Biochemist: The target is an AlpA family transcriptional regulator from Rhodanobacteraceae, possibly just one domain of it. Its surface mixes many arginines with aromatic and aliphatic groups. How does a nanobody cover the greasy parts without stranding a charge?

The target sequence: MQSAPARQPLQWLRLPDLITRRRRSRSATYRDIEDGLFPPPVRLGANSSVWPEFEVDAIDRARLAGASDDDIRALVAQQVQNRKAAA

The starting nanobody, numbered sequentially along its chain: QVQLQESGGGLVQAGGSLRLSCTASGRSIRYDDIGWFRQAPGKEREFVATVSWFFGDTDYADSVKGRFTISRDNAKNTVYLQMNSLKPEDTAVYYCAADPGDSDSPIPEYDYWGQGTQVTVSS

The predicted pose of the binder on its target:
């Protein structure tokens, strides 16, 4: 189940935060997004791209649990769909 | 291995415009962040503008904001710098540089540089 923390504000991550936290390079992150293995950013405005921390956490937890690439693609697709429902 | 070649420099009167091009060969710069830098005689090289690959996010030095526009054409493996309302202070050799983004450092690392193109703005 994918959810945001019910009683806490959203925490946003920027690309430098992701590189540091995930230990994956910028180019690897872009490839992951194109391959469906990482969610695209949310645009908060011109030149402002961020990721919800709970989505990143969910992917990390799935990987820790041994999720395959296909499992991750399904998770990412659900994350993107959930963003549309929240609108 | 990427080779970068700048073009479009020249002499222009103050208030004029130039468009610089930076064309890459040897590999695609699809995932690279591309920057323009400039160096005037006797001064340190300074940042001018960058464009990121994925979303086209841009950033500019304060001294050029509103006058310069960076853009990219991945099909041509080329990045442009449109320079409007040019001032004598913009006179410099302009370099493009590529950050392939293949390390886990969050800090830009421009490892590849072109040879530069001269821009001269007369008053």
């Amino acid at each position: 189940m994918q959810s945001a923390p019910a009683r806490q504000p959203l925490q946003w991550l920027r690309l430098p935060d992701l590189i540091t936290r995930r230990r994956r390079s910028r180019s690897a992150t872009y490839r992951d997004i194109e391959d469906g293995l990482f969610p695209p950013p949310v645009r908060l405005g011109a030149n402002s791209s961020v990721w919800p921390e709970f989505e990143v956490d969910a992917i990390d937890r799935a990987r820790l649990a041994g999720a395959s690439d296909d499992d991750i693609r399904a998770l990412v697709a659900q994350q993107v769909q959930n963003r549309k429902a929240a609108a | 291995q990427v080779q970068l070649q700048e073009s479009g420099g020249g002499l222009v009167q103050a208030g004029g415009s130039l468009r610089l091009s930076c064309t890459a060969s040897g590999r695609s710069i699809r995932y690279d962040d591309i920057g323009w830098f400039r160096q005037a005689p006797g001064k340190e090289r300074e940042f001018v503008a960058t464009v990121s690959w994925f979303f086209g996010d841009t950033d500019y030095a304060d001294s050029v904001k509103g006058r310069f526009t960076i853009s990219r054409d991945n099909a041509k493996n080329t990045v442009y710098l449109q320079m409007n309302s040019l001032k004598p202070e913009d006179t410099a050799v302009y370099y493009c540089a590529a950050d392939p983004g293949d390390s886990d450092s969050p800090i830009p690392e421009y490892d590849y540089w072109g040879q530069g193109t001269q821009v001269t703005v007369s008053s």

Structural biologist: Every structure and outcome here is computed, so statements about binding are predictions, not measurements. Each step is compared with the reference, the best design so far. Initially that is the starting nanobody, which has no reliable pose on the target.

Biochemist: The first step is R30G/F54S, in the binder's CDR1 and CDR2. What happens?

Structural biologist: The pair scores below the reference. Two large side chains go, but neither design docks convincingly, so contacts cannot explain the drop.

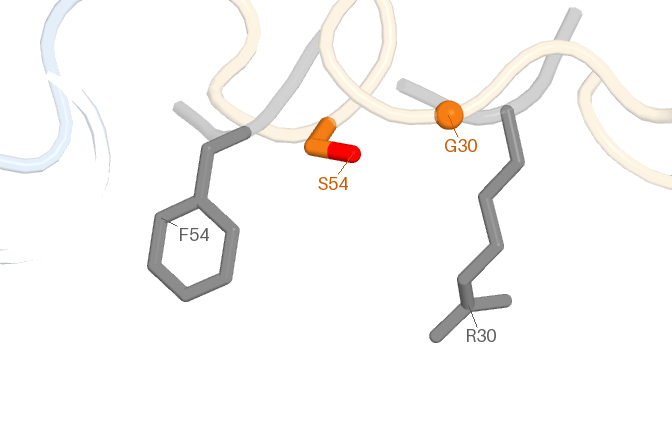
R30G/F54S, with the old binder overlaid on the new pose and no target residue near enough to draw; close-ups show old side chains gray, new ones orange and target residues blue. Dashes in these pictures mark polar contacts in a single prediction; the discussion ignores those that don't recur across predictions.

Biochemist: What about R30I alone?

Structural biologist: It is expected to hurt. A branched hydrocarbon replaces a positive charge, and the binding mode stays unresolved.

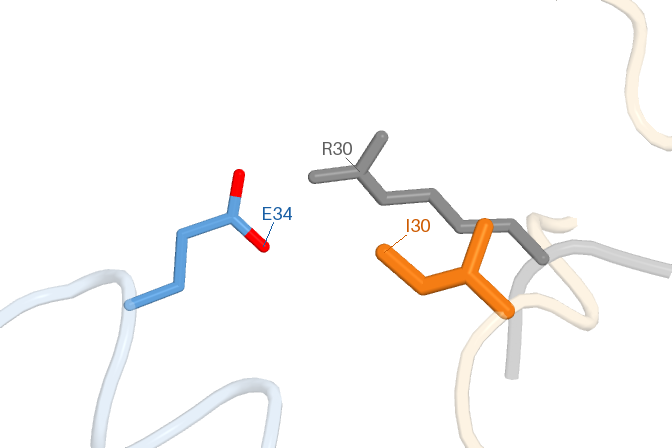
R30I beside target E34.

Biochemist: And G101Y, in CDR3?

Structural biologist: That is predicted to bind more weakly. Tyrosine adds bulk and restricts a flexible backbone, but without a trustworthy pose the cause is unclear.

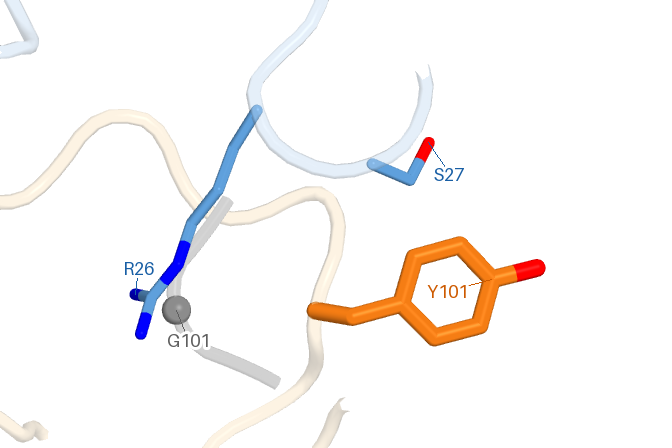
G101Y near target R26 and S27, with the old binder overlaid on the new pose.

Biochemist: Next comes Y31L/D104R, in CDR1 and CDR3.

Structural biologist: This scores below the reference. It removes a ring and reverses a charge, with no dependable interface to show which matters.

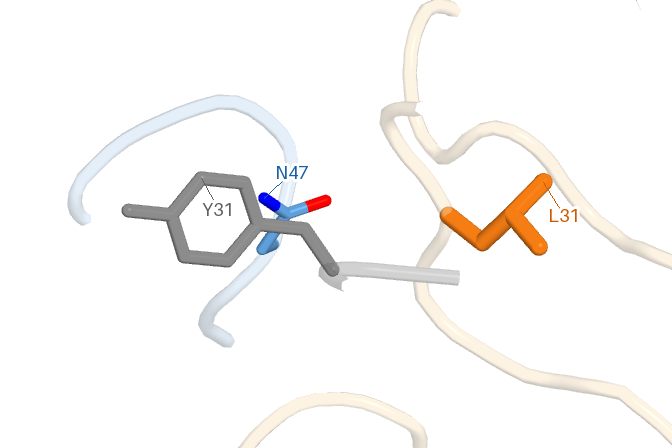
Y31L near target N47, with the old binder overlaid on the new pose.

Biochemist: How does F55L fare, in CDR2?

Structural biologist: It is predicted to bind far more tightly and becomes the reference. A credible pose appears, with the leucine against target Y30 and P41. Its smaller, branched side chain may fit that hydrophobic patch more easily than a flat ring.

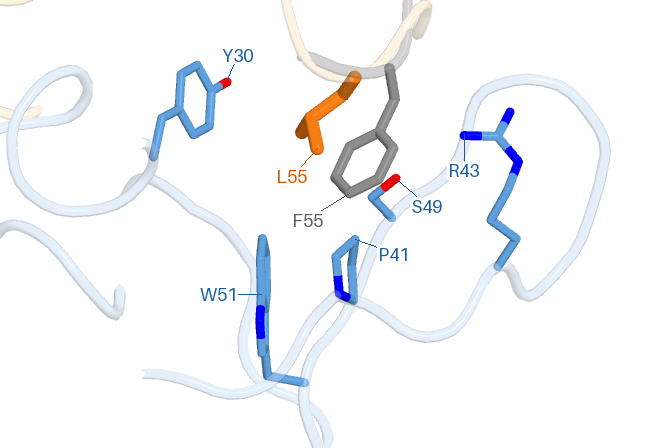
F55L among target Y30, P41, R43, S49 and W51.

Biochemist: Then S28T/D33M, both in CDR1?

Structural biologist: Together they are expected to help, and both carry forward. Binder position 28 makes no persistent contact either way. Methionine at 33 gives up the aspartate's salt bridge to target R26 but still rests against it, perhaps suiting the arginine's hydrocarbon stem. Binder G101 also gains a backbone hydrogen bond to target S25. Neither mutation can be credited alone.

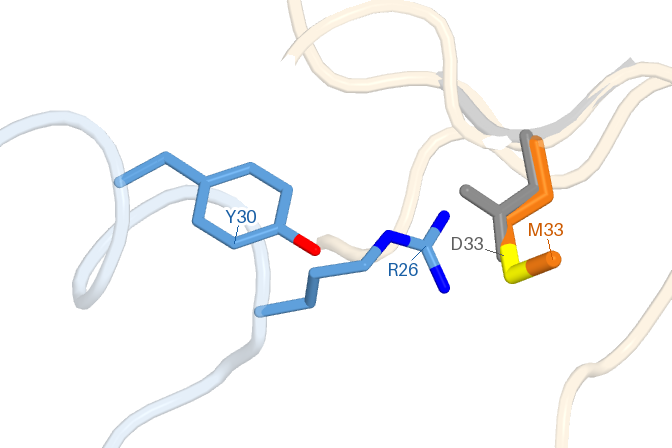
D33M beside target R26 and Y30.

Biochemist: What does Y31R/D57W do, across CDR1 and CDR2?

Structural biologist: It is predicted to destabilize the complex severely, and the pose becomes unreliable. In the reference, binder Y31 lies against target S27, Y30, R31 and E34, hydrogen-bonding to E34 and, through its backbone, to R26. Binder D57 forms a salt bridge with target R43 and hydrogen bonds with S49. Either loss could be costly.

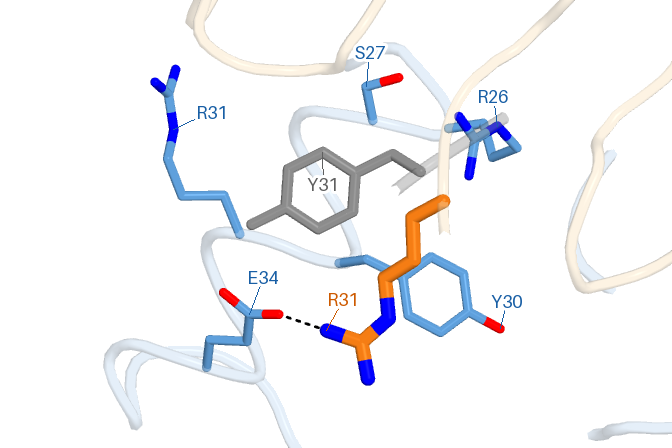
Y31R among target R26, S27, Y30, R31 and E34.

Biochemist: And Y31G by itself?

Structural biologist: It scores far below the reference, with no convincing pose. Glycine leaves nothing to cover the target helix and loosens the loop, which suggests that the tyrosine is an anchor.

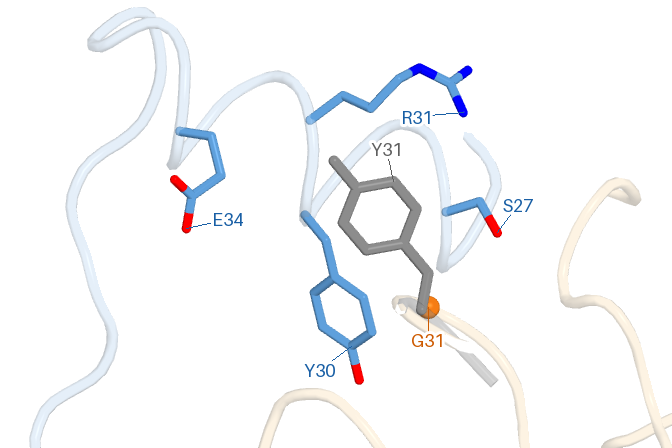
Y31G near target S27, Y30, R31 and E34.

Biochemist: What about I107Y, in CDR3?

Structural biologist: The prediction is essentially unchanged, so the reference stays. Tyrosine reaches target P16, where isoleucine has no lasting contact, but binder Y31 stops packing against target E34. The two effects may cancel.

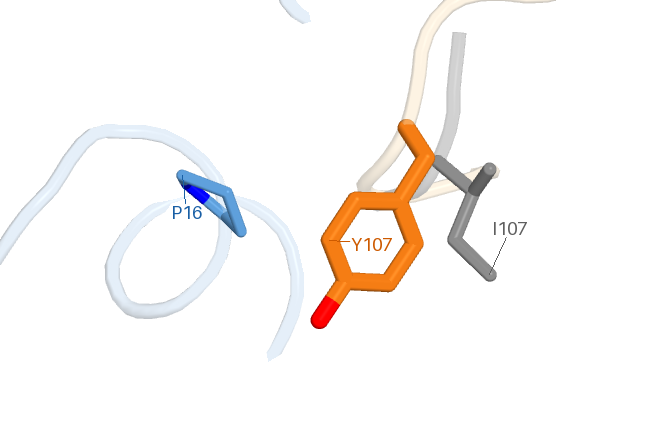
I107Y beside target P16.

Biochemist: Now S52D, in CDR2.

Structural biologist: It is predicted to stabilize the complex and joins the reference. Serine only grazes target Y30, whereas aspartate packs against it and makes a hydrogen bond. A carboxylate is a good acceptor for a tyrosine hydroxyl, which plausibly explains the gain.

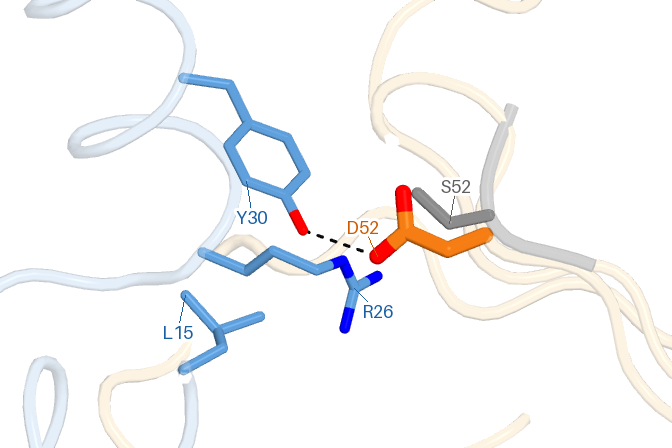
S52D near target L15, R26 and Y30.

Biochemist: How about D32R/L55R, in CDR1 and CDR2?

Structural biologist: That is predicted to bind much more weakly, and no reliable pose remains. Binder D32 only brushes target R26, but L55 by now nestles among target Y30, P41, S49 and W51, with a backbone hydrogen bond to R43. Charge in that patch is the likelier problem, though arginine at 32 could also repel R26.

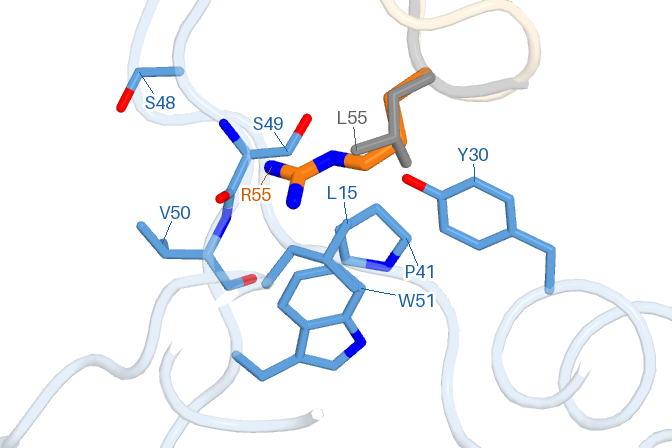
L55R near target Y30, P41, S49 and W51, with the variant overlaid on the earlier pose.

Biochemist: Does I107Y behave differently with D52 present?

Structural biologist: Again it scores level with the reference. The ring meets target P16 as before, this time with no contact lost elsewhere, so that extra packing seems to be worth little.

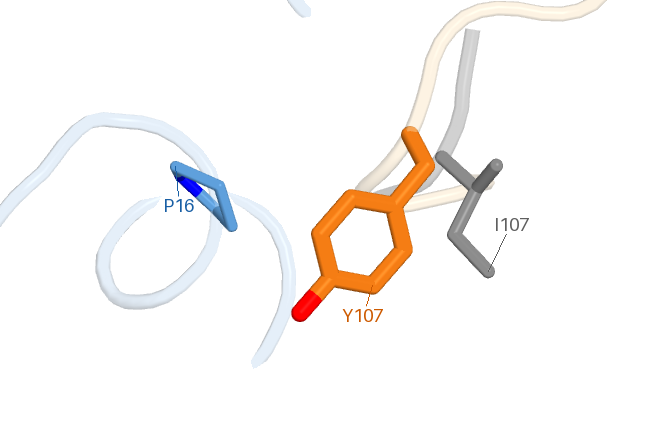
I107Y next to target P16.

Biochemist: Next is R30S/L55D.

Structural biologist: This is expected to hurt badly, and the docking becomes uncertain. Serine cannot keep binder R30's salt bridge to target E34, and aspartate puts a carboxylate into the leucine's hydrophobic patch. Both charges at 55 now accompany large losses, although neither comes alone.

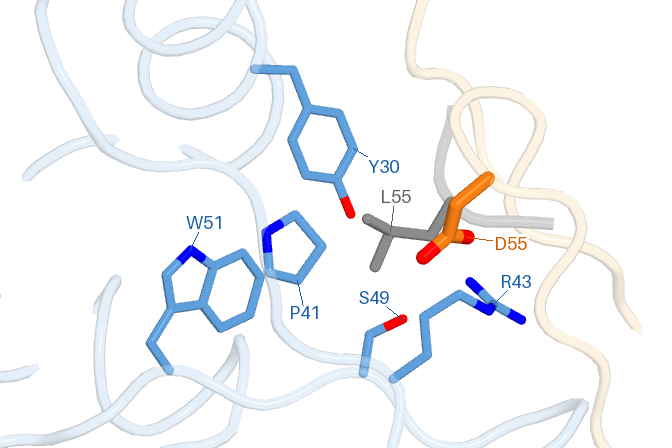
L55D near target Y30, P41, R43 and W51, with the variant overlaid on the earlier pose.

Biochemist: And S105T, in CDR3?

Structural biologist: No real change is predicted. Both residues merely skim target I19, so the added methyl apparently finds little to do.

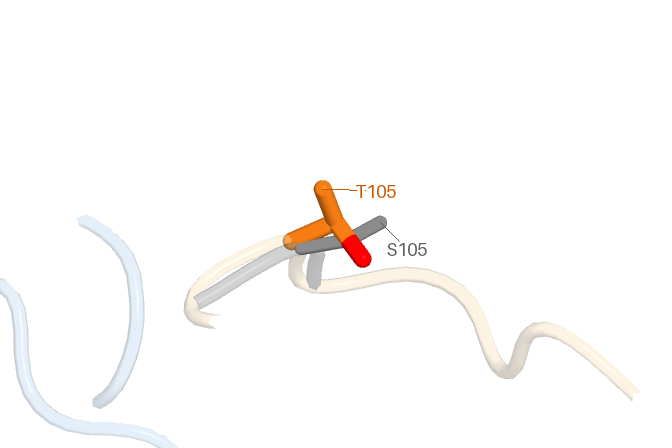
S105T, with no target residue near enough to draw.

Biochemist: What follows from D102R, in the same loop?

Structural biologist: It scores about the same as the reference. The aspartate's hydrogen bond to target S27 gives way to glancing contact with S25 and S27. Tolerance of a charge reversal suggests that this bond contributes little.

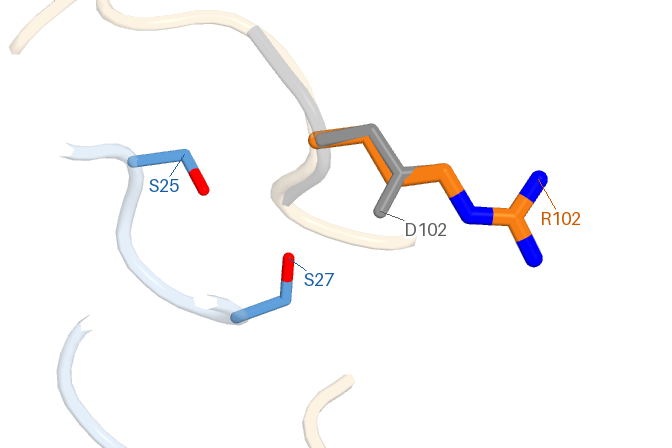
D102R beside target S25 and S27.

Biochemist: And nearby, D104N?

Structural biologist: It is expected neither to help nor to hurt. The salt bridge to target R23 goes, but the amide hydrogen-bonds to the backbone of target R23 and S25, which may compensate.

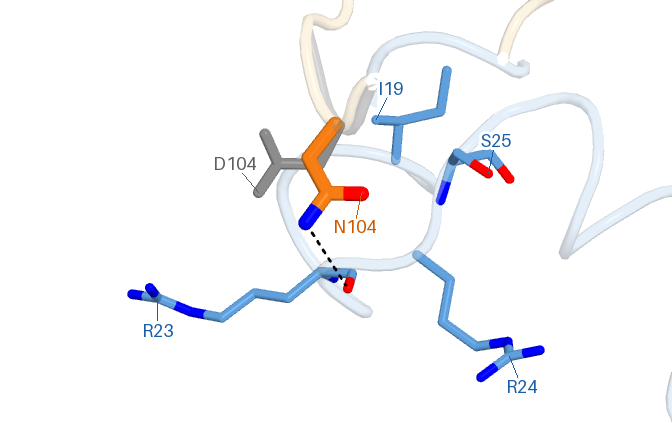
D104N among target I19, R23, R24 and S25.

Biochemist: What does R30Q/L55F give?

Structural biologist: The pair is predicted to bind more weakly. Glutamine hardly reaches target E34, so the salt bridge is gone. Phenylalanine keeps target Y30, P41 and the backbone bond to R43, and gains I33, but loses S49 and W51. Binder F54 meanwhile loses target I33. A ring can evidently sit at 55, though probably less comfortably, and the two mutations' costs cannot be separated.

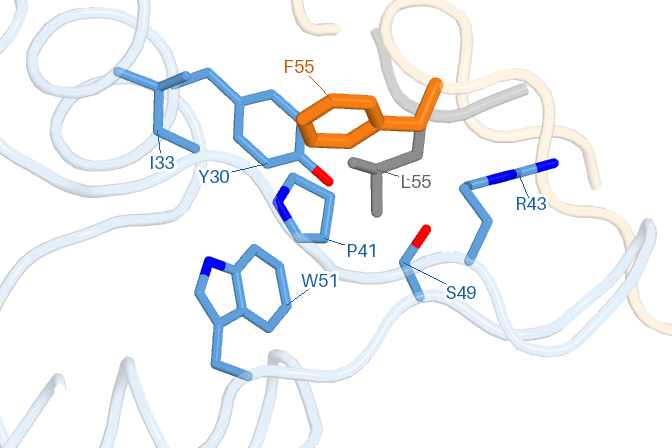
L55F among target Y30, I33, P41, R43, S49 and W51.

Biochemist: How does G56E do, in CDR2?

Structural biologist: Predicted binding holds steady. Glycine has only a faint contact with target N47, while glutamate makes a backbone hydrogen bond to target R43. Binder T58 loses its backbone bond to N47, so it looks like an even trade.

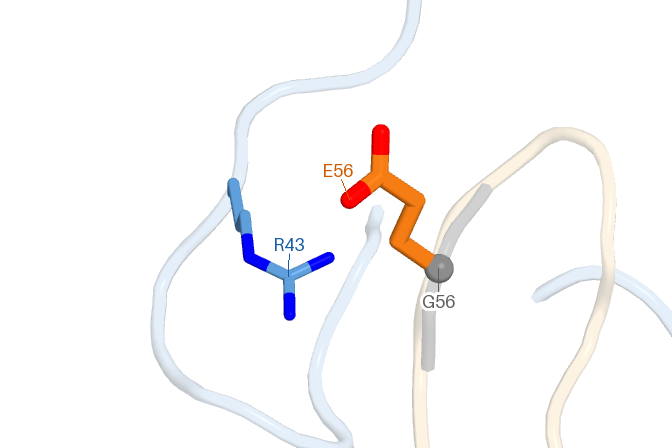
G56E beside target R43.

Biochemist: And Y31F/D32F, in CDR1?

Structural biologist: They score on a par with the reference. Phenylalanine at 31 keeps the tyrosine's packing and backbone bond, losing only the hydrogen bond to target E34. Position 32 still just grazes target R26. The ring at 31 therefore seems to matter more than its hydroxyl.

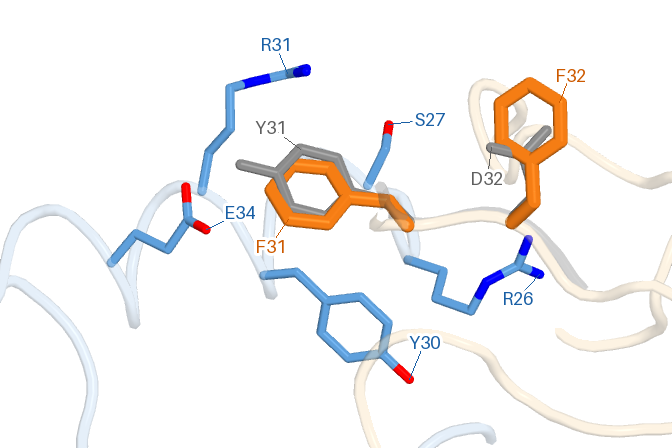
Y31F/D32F near target R26, S27, Y30, R31 and E34.

Biochemist: Which design comes out best overall?

Structural biologist: The one carrying S28T/D33M/S52D/F55L. It is predicted to bind far more tightly than the start, with a confidently modelled interface.

Its sequence: QVQLQESGGGLVQAGGSLRLSCTASGRTIRYDMIGWFRQAPGKEREFVATVDWFLGDTDYADSVKGRFTISRDNAKNTVYLQMNSLKPEDTAVYYCAADPGDSDSPIPEYDYWGQGTQVTVSS

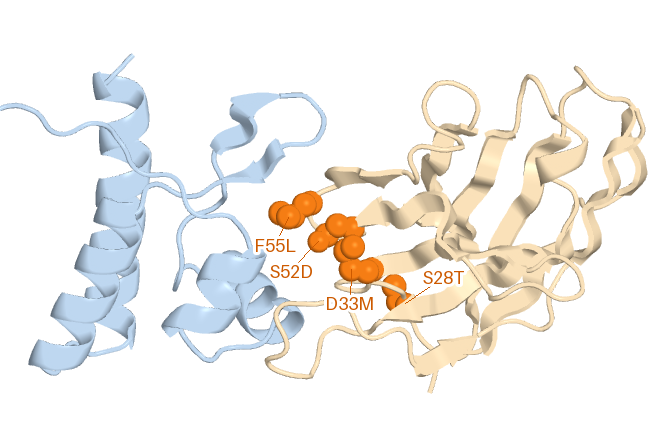
The final complex, with the target pale blue, the binder pale orange and side chains that differ from the start as orange spheres.

Biochemist: So what does this target want from a binder?

Structural biologist: The predictions favor a hydrophobic center built around target Y30. On the binder, that means leucine at 55 reaching toward target P41 and W51, an aromatic ring at 31 along the helix, and aspartate at 52 bonding to Y30. Binder F54 adds packing there, and M33, favored together with T28, lies against target R26.

Complementary charges surround that center: binder R30 pairs with target E34, D57 with R43, and D99 with R26, although their individual worth is not established. Binder G101 holds target S25 through S27 by backbone hydrogen bonds. Binder positions 56, 102, 104, 105 and 107 accept the substitutions tried without predicted gain. The predictions argue against stripping the ring from 31 and, less directly, against placing either charge at 55 or giving up the salt bridges at 30 and 57.